The target is a GFA family protein from Pseudomonas, possibly a single domain of it, and the binder is a 72-residue helical miniprotein.

Target sequence: MTHSITTTGSCRCGAVAFELRAEPIITSACHCTGCQKMAASAFSLTALVLAEHFVLTRGTPVTGGLRGATRHLFCPDCLTWVFTRPDGNDTVIGVRSTLLENPERFRPFMETWTSEKLSWAATGAAHSFERFPEPHEYAALAEKYSQH

Starting binder: MDEELLERLRELARRIVRRILENGDSASSASREDLGLLWEIYTLNRDFDKTDDPGEKEFIKEQAKQVPSDLF

This is the structural model for those sequences.
Amino acid sequence: MTHSITTTGSCRCGAVAFELRAEPIITSACHCTGCQKMAASAFSLTALVLAEHFVLTRGTPVTGGLRGATRHLFCPDCLTWVFTRPDGNDTVIGVRSTLLENPERFRPFMETWTSEKLSWAATGAAHSFERFPEPHEYAALAEKYSQH
Amino acid sequence: MDEELLERLRELARRIVRRILENGDSASSASREDLGLLWEIYTLNRDFDKTDDPGEKEFIKEQAKQVPSDLF
């Protein structure tokens, strides 16, 4: 049905570079006020991948941003927010989608925290959630994404 | 989120990934239920960090306790 796709990405300055070795699990936008502040934007964008499919090819990102159950990784030179990972775990990676080559391919399929959305911020996402999906919806959304 | 709950979620996520890798399959053949659980765990951790509202934090913590796990 789908083929693995190698795509590349980098921070704004090029000092940190990486590649993806498979399609994401999902692409998303988050409208929460925390994401607005961290991204200095109306929303954050994520392509969620299995960690084994994310490969750093240049540079060593540094941790920054808010500390907690997740860690955020930045280019040490230009401070681009490159990806997020669970703390203490190497299972999945949330990559900032617009850092990927051909970012139009990674438009958000779904969006979260529309309860905090700026009224003028539109993403075009096919599925919208005031917070996040109900537990039973994650598998169904991942399947729909895999077929889009 | 308290450290005990976080460690339980970490262990569950590691077991799910191990199951995917033991199948020797590409990501396209991974169970959508397994990918959904990984994504759910990621979402709960991320959003717990990003909300400042105590009521929302408690709601997310309760959702995290309900994630199905053979480890609990």
């Amino acid at each position: 049905m789908t083929h693995s796709i190698t795509t590349t990405g980098s921070c704004r300055c090029g000092a940190v570079a990486f590649e993806l070795r498979a399609e994401p699990i999902i692409t998303s936008a988050c409208h929460c006020t925390g994401c607005q502040k961290m991204a200095a934007s109306a929303f954050s964008l994520t392509a969620l991948v299995l960690a084994e499919h994310f490969v750093l090819t240049r540079g060593t990102p540094v941790t920054g941003g808010l500390r907690g159950a997740t860690r955020h990784l930045f280019c040490p030179d230009c401070l681009t927010w490159v990806f997020t990972r669970p703390d203490g775990n190497d299972t999945v990676i949330g990559v900032r989608s617009t850092l990927l080559e051909n970012p139009e391919r990674f438009r958000p399929f779904m969006e979260t925290w529309t309860s905090e959305k700026l009224s003028w911020a539109a993403t075009g996402a096919a599925h919208s959630f005031e917070r996040f999906p109900e537990p039973h919806e994650y598998a169904a959304l991942a399947e729909k994404y895999s077929q889009h | 989120m308290d450290e005990e709950l976080l460690e339980r979620l970490r262990e569950l996520a590691r077991r799910i990934v191990r199951r995917i890798l033991e199948n020797g399959d590409s990501a396209s053949s991974a169970s959508r239920e397994d990918l959904g659980l990984l994504w759910e765990i990621y979402t709960l951790n991320r959003d717990f960090d990003k909300t400042d509202d105590p009521g929302e934090k408690e709601f997310i913590k309760e959702q995290a306790k309900q994630v199905p796990s053979d480890l609990f």

The site combines hydrophobic strand residues (the target's I26, L48, L50 and V92), a helix carrying its P135 and Y138, and loops bearing its A69, N89, W113 and F132. The binder lays helix 2 across this surface, flanked by helices 1 and 3. Every structure and binding effect discussed here is computed, not measured. Mutations are always in the binder, and each mutant is built on the current lead, initially the starting binder.

## Mutant 1: E40Q/F59R

E40 rests on target P135 and Y138, and F59 on target R131 and F132. Predicted binding under E40Q/F59R is preserved, and the lead is unchanged. Q40 keeps the same partners, so a negative charge seems unnecessary there. R59 brings a like charge near target R131, with no evident net cost.

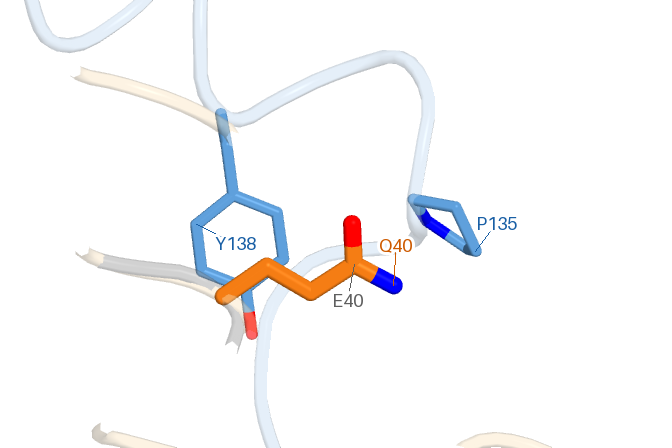
E40Q beside target P135 and Y138, with the old side chain gray, the new one orange and target residues blue. Here and below, any dashes link polar atoms that lie close in one sampled model; the text follows the consensus of the predictions, so the two can differ.

## Mutant 2: L44N/E56V

L44 touches target F132, while E56 lies against target W113 and forms a salt bridge with target R131. For this mutant, predicted affinity falls sharply. No reliable bound structure emerges, so the cause is uncertain: both a hydrophobic contact and a charge pair are removed.

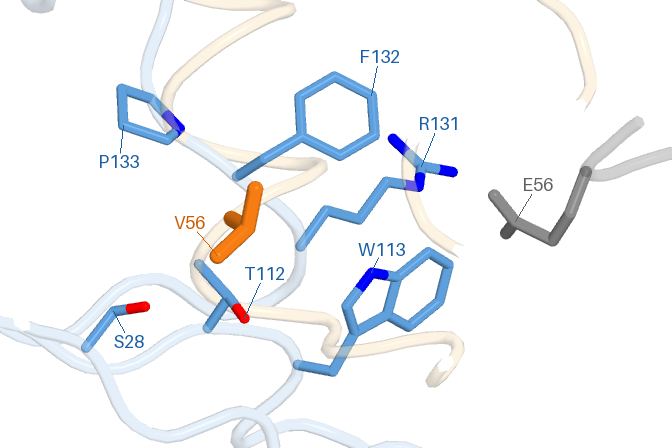
E56V overlaid on the lead's pose, near target W113, R131 and F132.

## Mutant 3: E40Y/N45I

E40 contacts target P135 and Y138, and N45 contacts target A69. This mutant is expected to bind more strongly, and it becomes the current lead. Both new residues keep their partners, although binder R10 loses its salt bridge to target D87. Less polar side chains plausibly suit these nonpolar neighbors, but the two contributions cannot be separated.

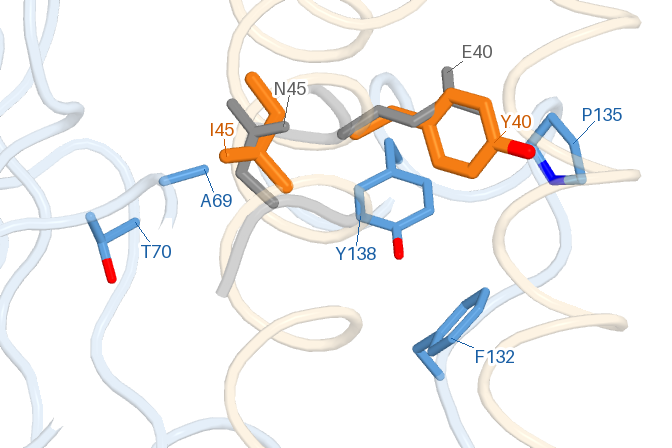
E40Y and N45I with target A69, P135 and Y138.

## Mutant 4: R10I/I20L/Y40M/Y42F

R10 hydrogen-bonds to target D87 and N89, and I20 touches target L50. Y40 covers target P135 and Y138, and Y42 meets target L48, P86 and V92. With these mutations, the modelled complex holds as before, and the lead stays. I10 loses the hydrogen bonds and L20 only grazes its partner, while M40 keeps its contacts and F42 adds target T84 and R85. The hydroxyl at 42 appears dispensable.

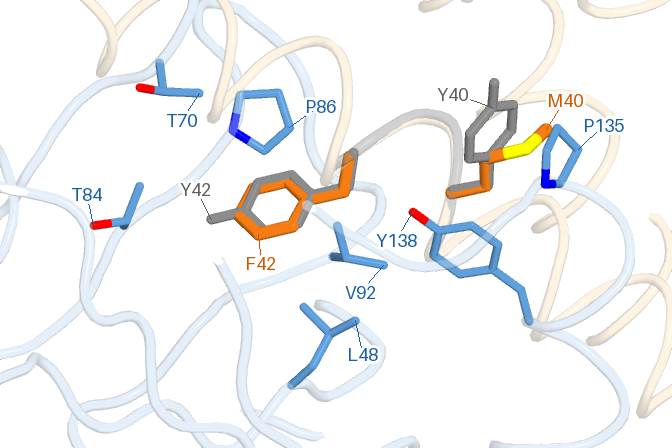
Y42F and Y40M among target L48, P86, V92, P135 and Y138.

## Mutant 5: L21H/D25Q/R32Y/E56V

L21 touches target E52, D25 hydrogen-bonds to target H53, and R32 and E56 form salt bridges with target E143 and R131, respectively. Computed binding is preserved, so nothing is carried forward. H21 hydrogen-bonds to target E52, Q25 loses steady contact, and Y32 lies along target A142, E143 and S146, hydrogen-bonding to the serine. V56 still touches target W113. Its tolerance here makes L44N the likelier problem in mutant 2.

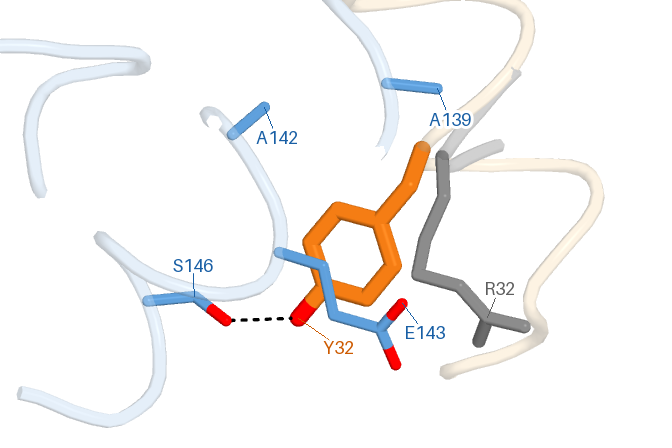
R32Y beside target A142, E143 and S146.

## Mutant 6: L21Y/G36F/Y42L/F59N

L21 meets target E52, G36 grazes target Y138 and A139, Y42 sits on target L48, P86 and V92, and F59 touches target R131. Predicted affinity drops far below that of the current lead, with no dependable docking arrangement. A phenyl ring may not fit where glycine faces the target helix, and leucine may fill the space at 42 poorly.

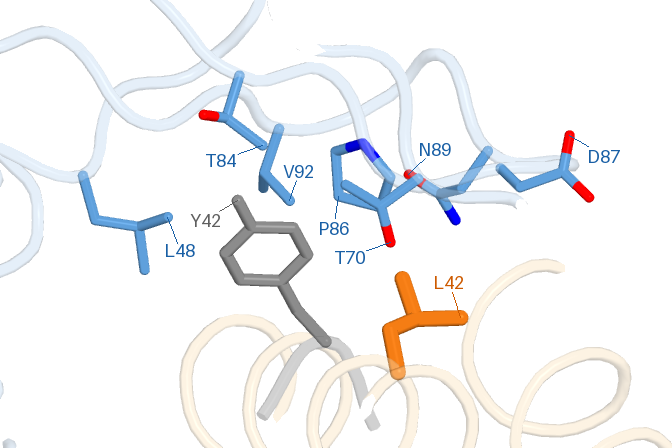
Y42L near target L48, P86 and V92.

## Mutant 7: L38K/Y40R/D47I/F59L

L38 contacts target V92, Y40 target P135 and Y138, and F59 target R131, while D47 hydrogen-bonds to target W113. This mutant is expected to bind much more weakly, and its placement is unresolved. Putting positive charges against nonpolar surface could be costly, as could removing the hydrogen bond acceptor at 47.

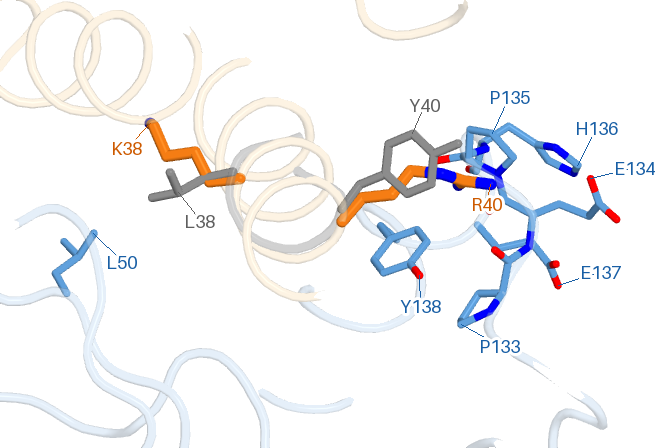
Y40R and L38K overlaid on the lead's pose, with target L50, P135 and Y138.

## Mutant 8: A13E/V17K/I20V/L38N

A13 and V17 rest on target T91, I20 on target L50, and L38 on target V92. Owing to these mutations, the modelled complex weakens. E13 and N38 hydrogen-bond to target N89, and K17 forms a salt bridge with target D90, but V20 and N38 no longer hold the old hydrophobic partners. The new polar bonds, which must compete with water, probably fail to repay the lost packing.

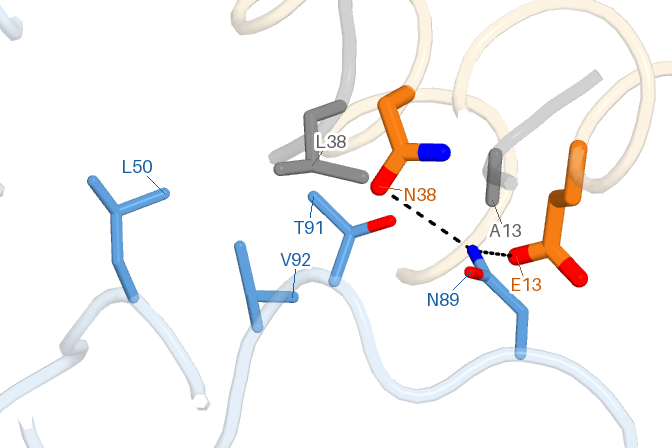
L38N and A13E near target N89, T91 and V92.

## Mutant 9: L21F/E33R/R46K

L21 touches target E52, while E33 and R46 only brush target A139 and T70, respectively. Predicted binding is preserved, leaving the lead in place. F21 also reaches target L50, but R33 and K46 remain marginal, which may explain why even a charge reversal passes unnoticed.

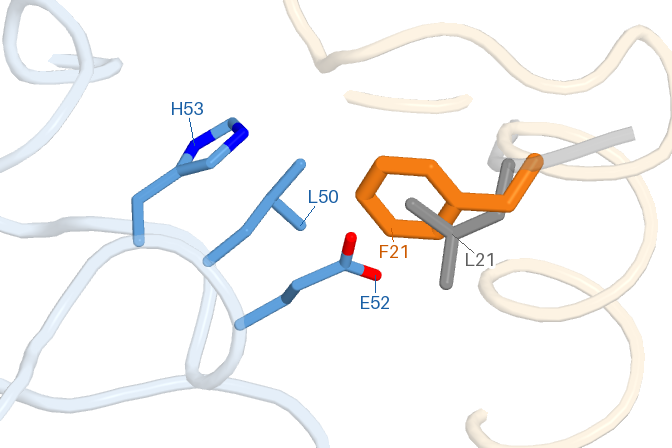
L21F beside target L50, E52 and H53.

## Mutant 10: D25Y/E56M

D25, in a loop, hydrogen-bonds to target H53, and E56 contacts target W113 and pairs with target R131. Predicted affinity stays level, and neither mutation is kept. Y25 spreads over target A22, L50 and H53 and hydrogen-bonds to the backbone of target E23. M56 touches both old partners without a salt bridge. A gain and a loss may cancel, or both may be small.

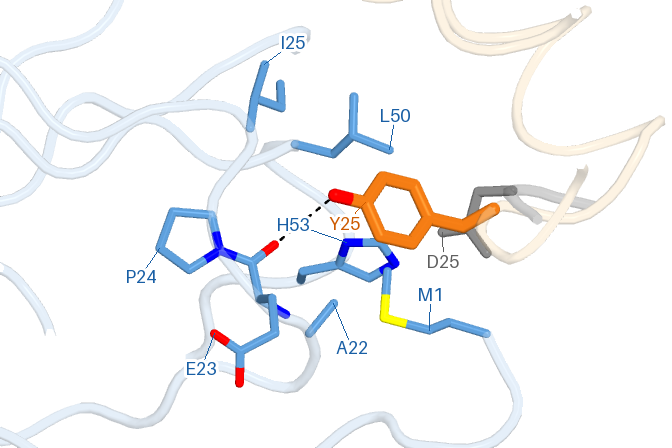
D25Y among target A22, E23, L50 and H53.

## Mutant 11: R46E/F59G/I60M

R46 skims target T70, F59 touches target R131, and I60 touches target F132. This mutant is expected to bind more weakly than the current lead. E46 stays marginal and M60 keeps its partner, but G59 has no lasting contact, and binder L44 loses target F132. Glycine may destabilize helix 3 and loosen nearby packing.

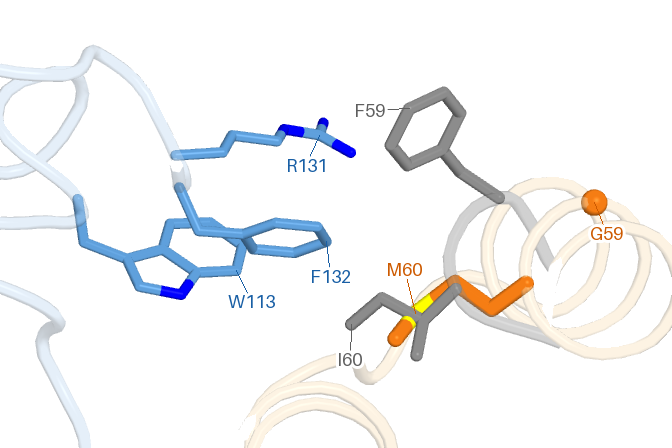
I60M and F59G near target W113, R131 and F132.

## Mutant 12: E33Q/L38D/E56R/I60F

E33 grazes target A139, L38 and I60 rest on target V92 and F132, respectively, and E56 pairs with target R131. With these mutations, the complex is predicted to weaken greatly, and no trustworthy pose is found. Position 38 again turns polar, and R56 would face a like charge. Either could contribute.

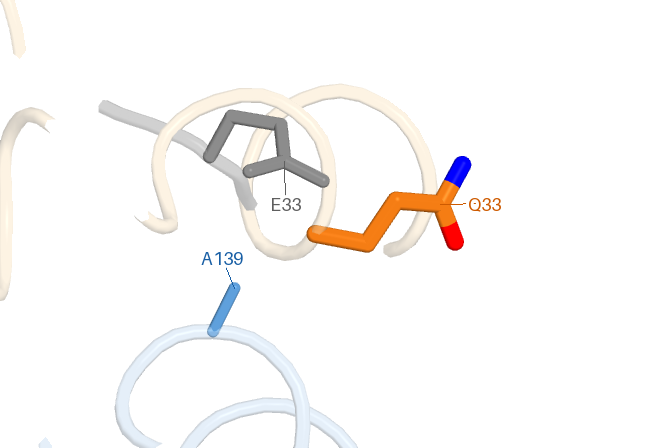
E33Q overlaid on the lead's pose, beside target A139.

## Mutant 13: G36F/T43M/D47P

G36 lies close to target Y138 and A139, T43 touches target F132, and D47 hydrogen-bonds to target W113. Computed binding is severely impaired, with no well-defined complex. As in mutant 6, F36 may crowd the target. Proline at 47 also removes the hydrogen bond and could distort helix 2.

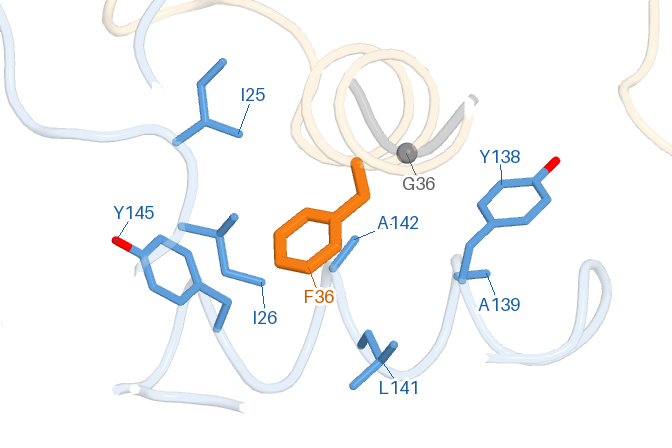
G36F facing target Y138, A139 and A142.

## Mutant 14: F59L/Q63I

F59 contacts target R131, and Q63 just reaches target P135. Predicted affinity stays level, so the lead stands. L59 keeps its partner and I63 meets target F132. Position 59 apparently needs no ring, which suggests that F59L was not the main trouble in mutant 7.

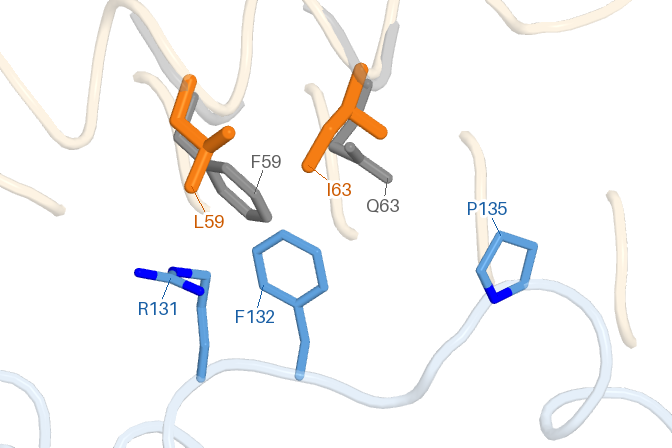
F59L and Q63I with target R131, F132 and P135.

## Mutant 15: A13S/R32Y/L35K/K50N

A13 touches target T91, R32 pairs with target E143, L35 meets target I25, and K50 contacts target C32 and C35. This mutant is expected to bind more strongly and becomes the current lead. S13 and K35 keep their partners, N50 retains only target C32, and Y32 again lines the target helix, hydrogen-bonding to its S146. That packing may help, but R32Y also appeared in mutant 5 without a net gain, so the credit remains shared.

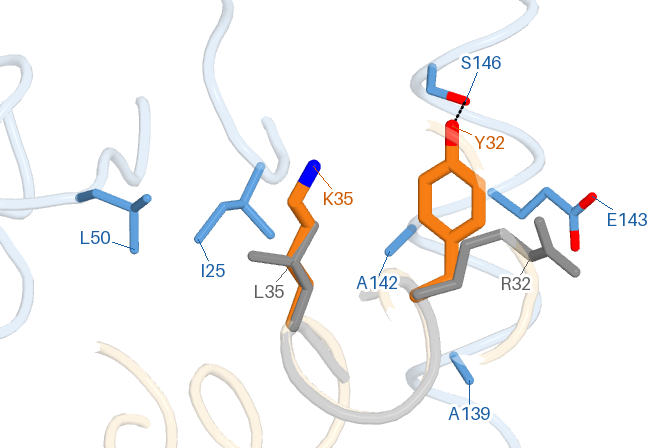
R32Y and L35K with target I25, A142, E143 and S146.

## Mutant 16: Y32K/D47I/D49E

Y32 lies along target A142, E143 and S146, D47 hydrogen-bonds to target W113, and D49 to the backbone of target A69 and T70 and the T70 side chain. Owing to these mutations, the modelled complex weakens markedly. K32 loses the bond to target S146, I47 packs without hydrogen bonding, and E49 loses the backbone bonds. Such bonds depend on precise geometry, so even a slightly longer acid may fit poorly.

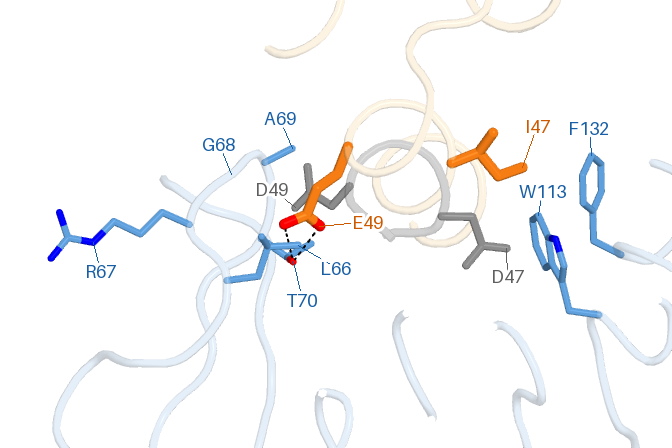
D49E and D47I near target A69, T70 and W113.

## Mutant 17: R14T/D25Y/F72Q

R14 hydrogen-bonds to target N89, D25 now only grazes target H53, and F72 has no stable target contact. Predicted binding is improved, and this mutant becomes the current lead. T14 keeps the hydrogen bond, and Q72 stays off the interface. Y25 packs against target A22, I25, L50 and H53 and bonds to the backbone of target E23 and I25. It is a plausible contributor, although it brought no net gain in mutant 10 and is not isolated here.

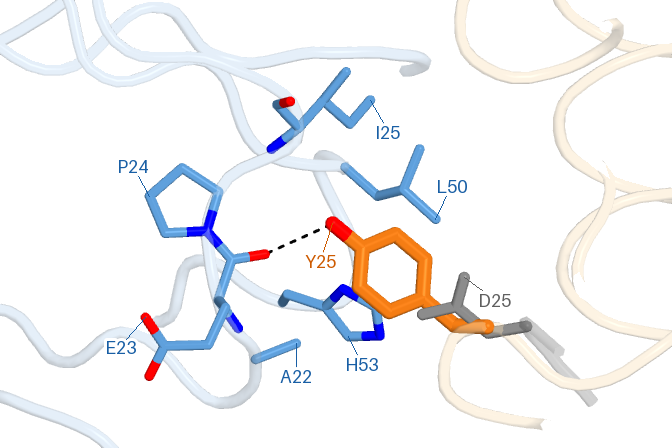
D25Y among target A22, E23, I25, L50 and H53.

## What the target wants

Mutant 17 is the best design overall, carrying E40Y/N45I, A13S/R32Y/L35K/K50N and R14T/D25Y/F72Q. It has a confidently modelled interface and is predicted to bind far better than the starting binder.

Final binder: MDEELLERLRELSTRIVRRILENGYSASSASYEDKGLLWYIYTLIRDFDNTDDPGEKEFIKEQAKQVPSDLQ

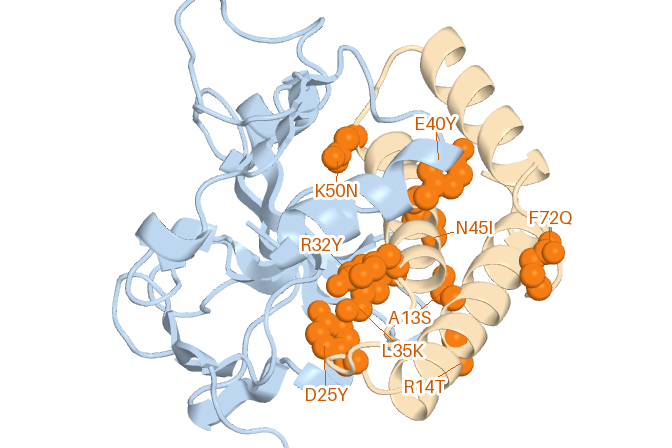
The whole final complex, with the target pale blue, the binder pale orange and side chains that differ from the start as orange spheres.

The predictions favor a hydrophobic center on binder helix 2: L38 on target V92, an aromatic ring at 42 over target L48 and P86, and L44 on target F132. Binder W39 contacts target I26, L48, M110, Y138 and L141, but is never varied, so its importance is inferred from structure alone.

Around this center, the favored binder has uncharged packing residues at 40 and 45, and tyrosines at 25 and 32 that combine packing with hydrogen bonding. It keeps short acids at 47 and 49, for target W113 and the target's A69–T70 backbone. The salt bridges from binder positions 32 and 56 appear optional.

The predictions argue against polar or charged residues at binder position 38, asparagine at 44, bulk at 36, replacing either aspartate at 47 or 49, and glycine or proline substitutions within the contacting helices. Since every mutant combines several mutations, these preferences are inferences from groups of changes.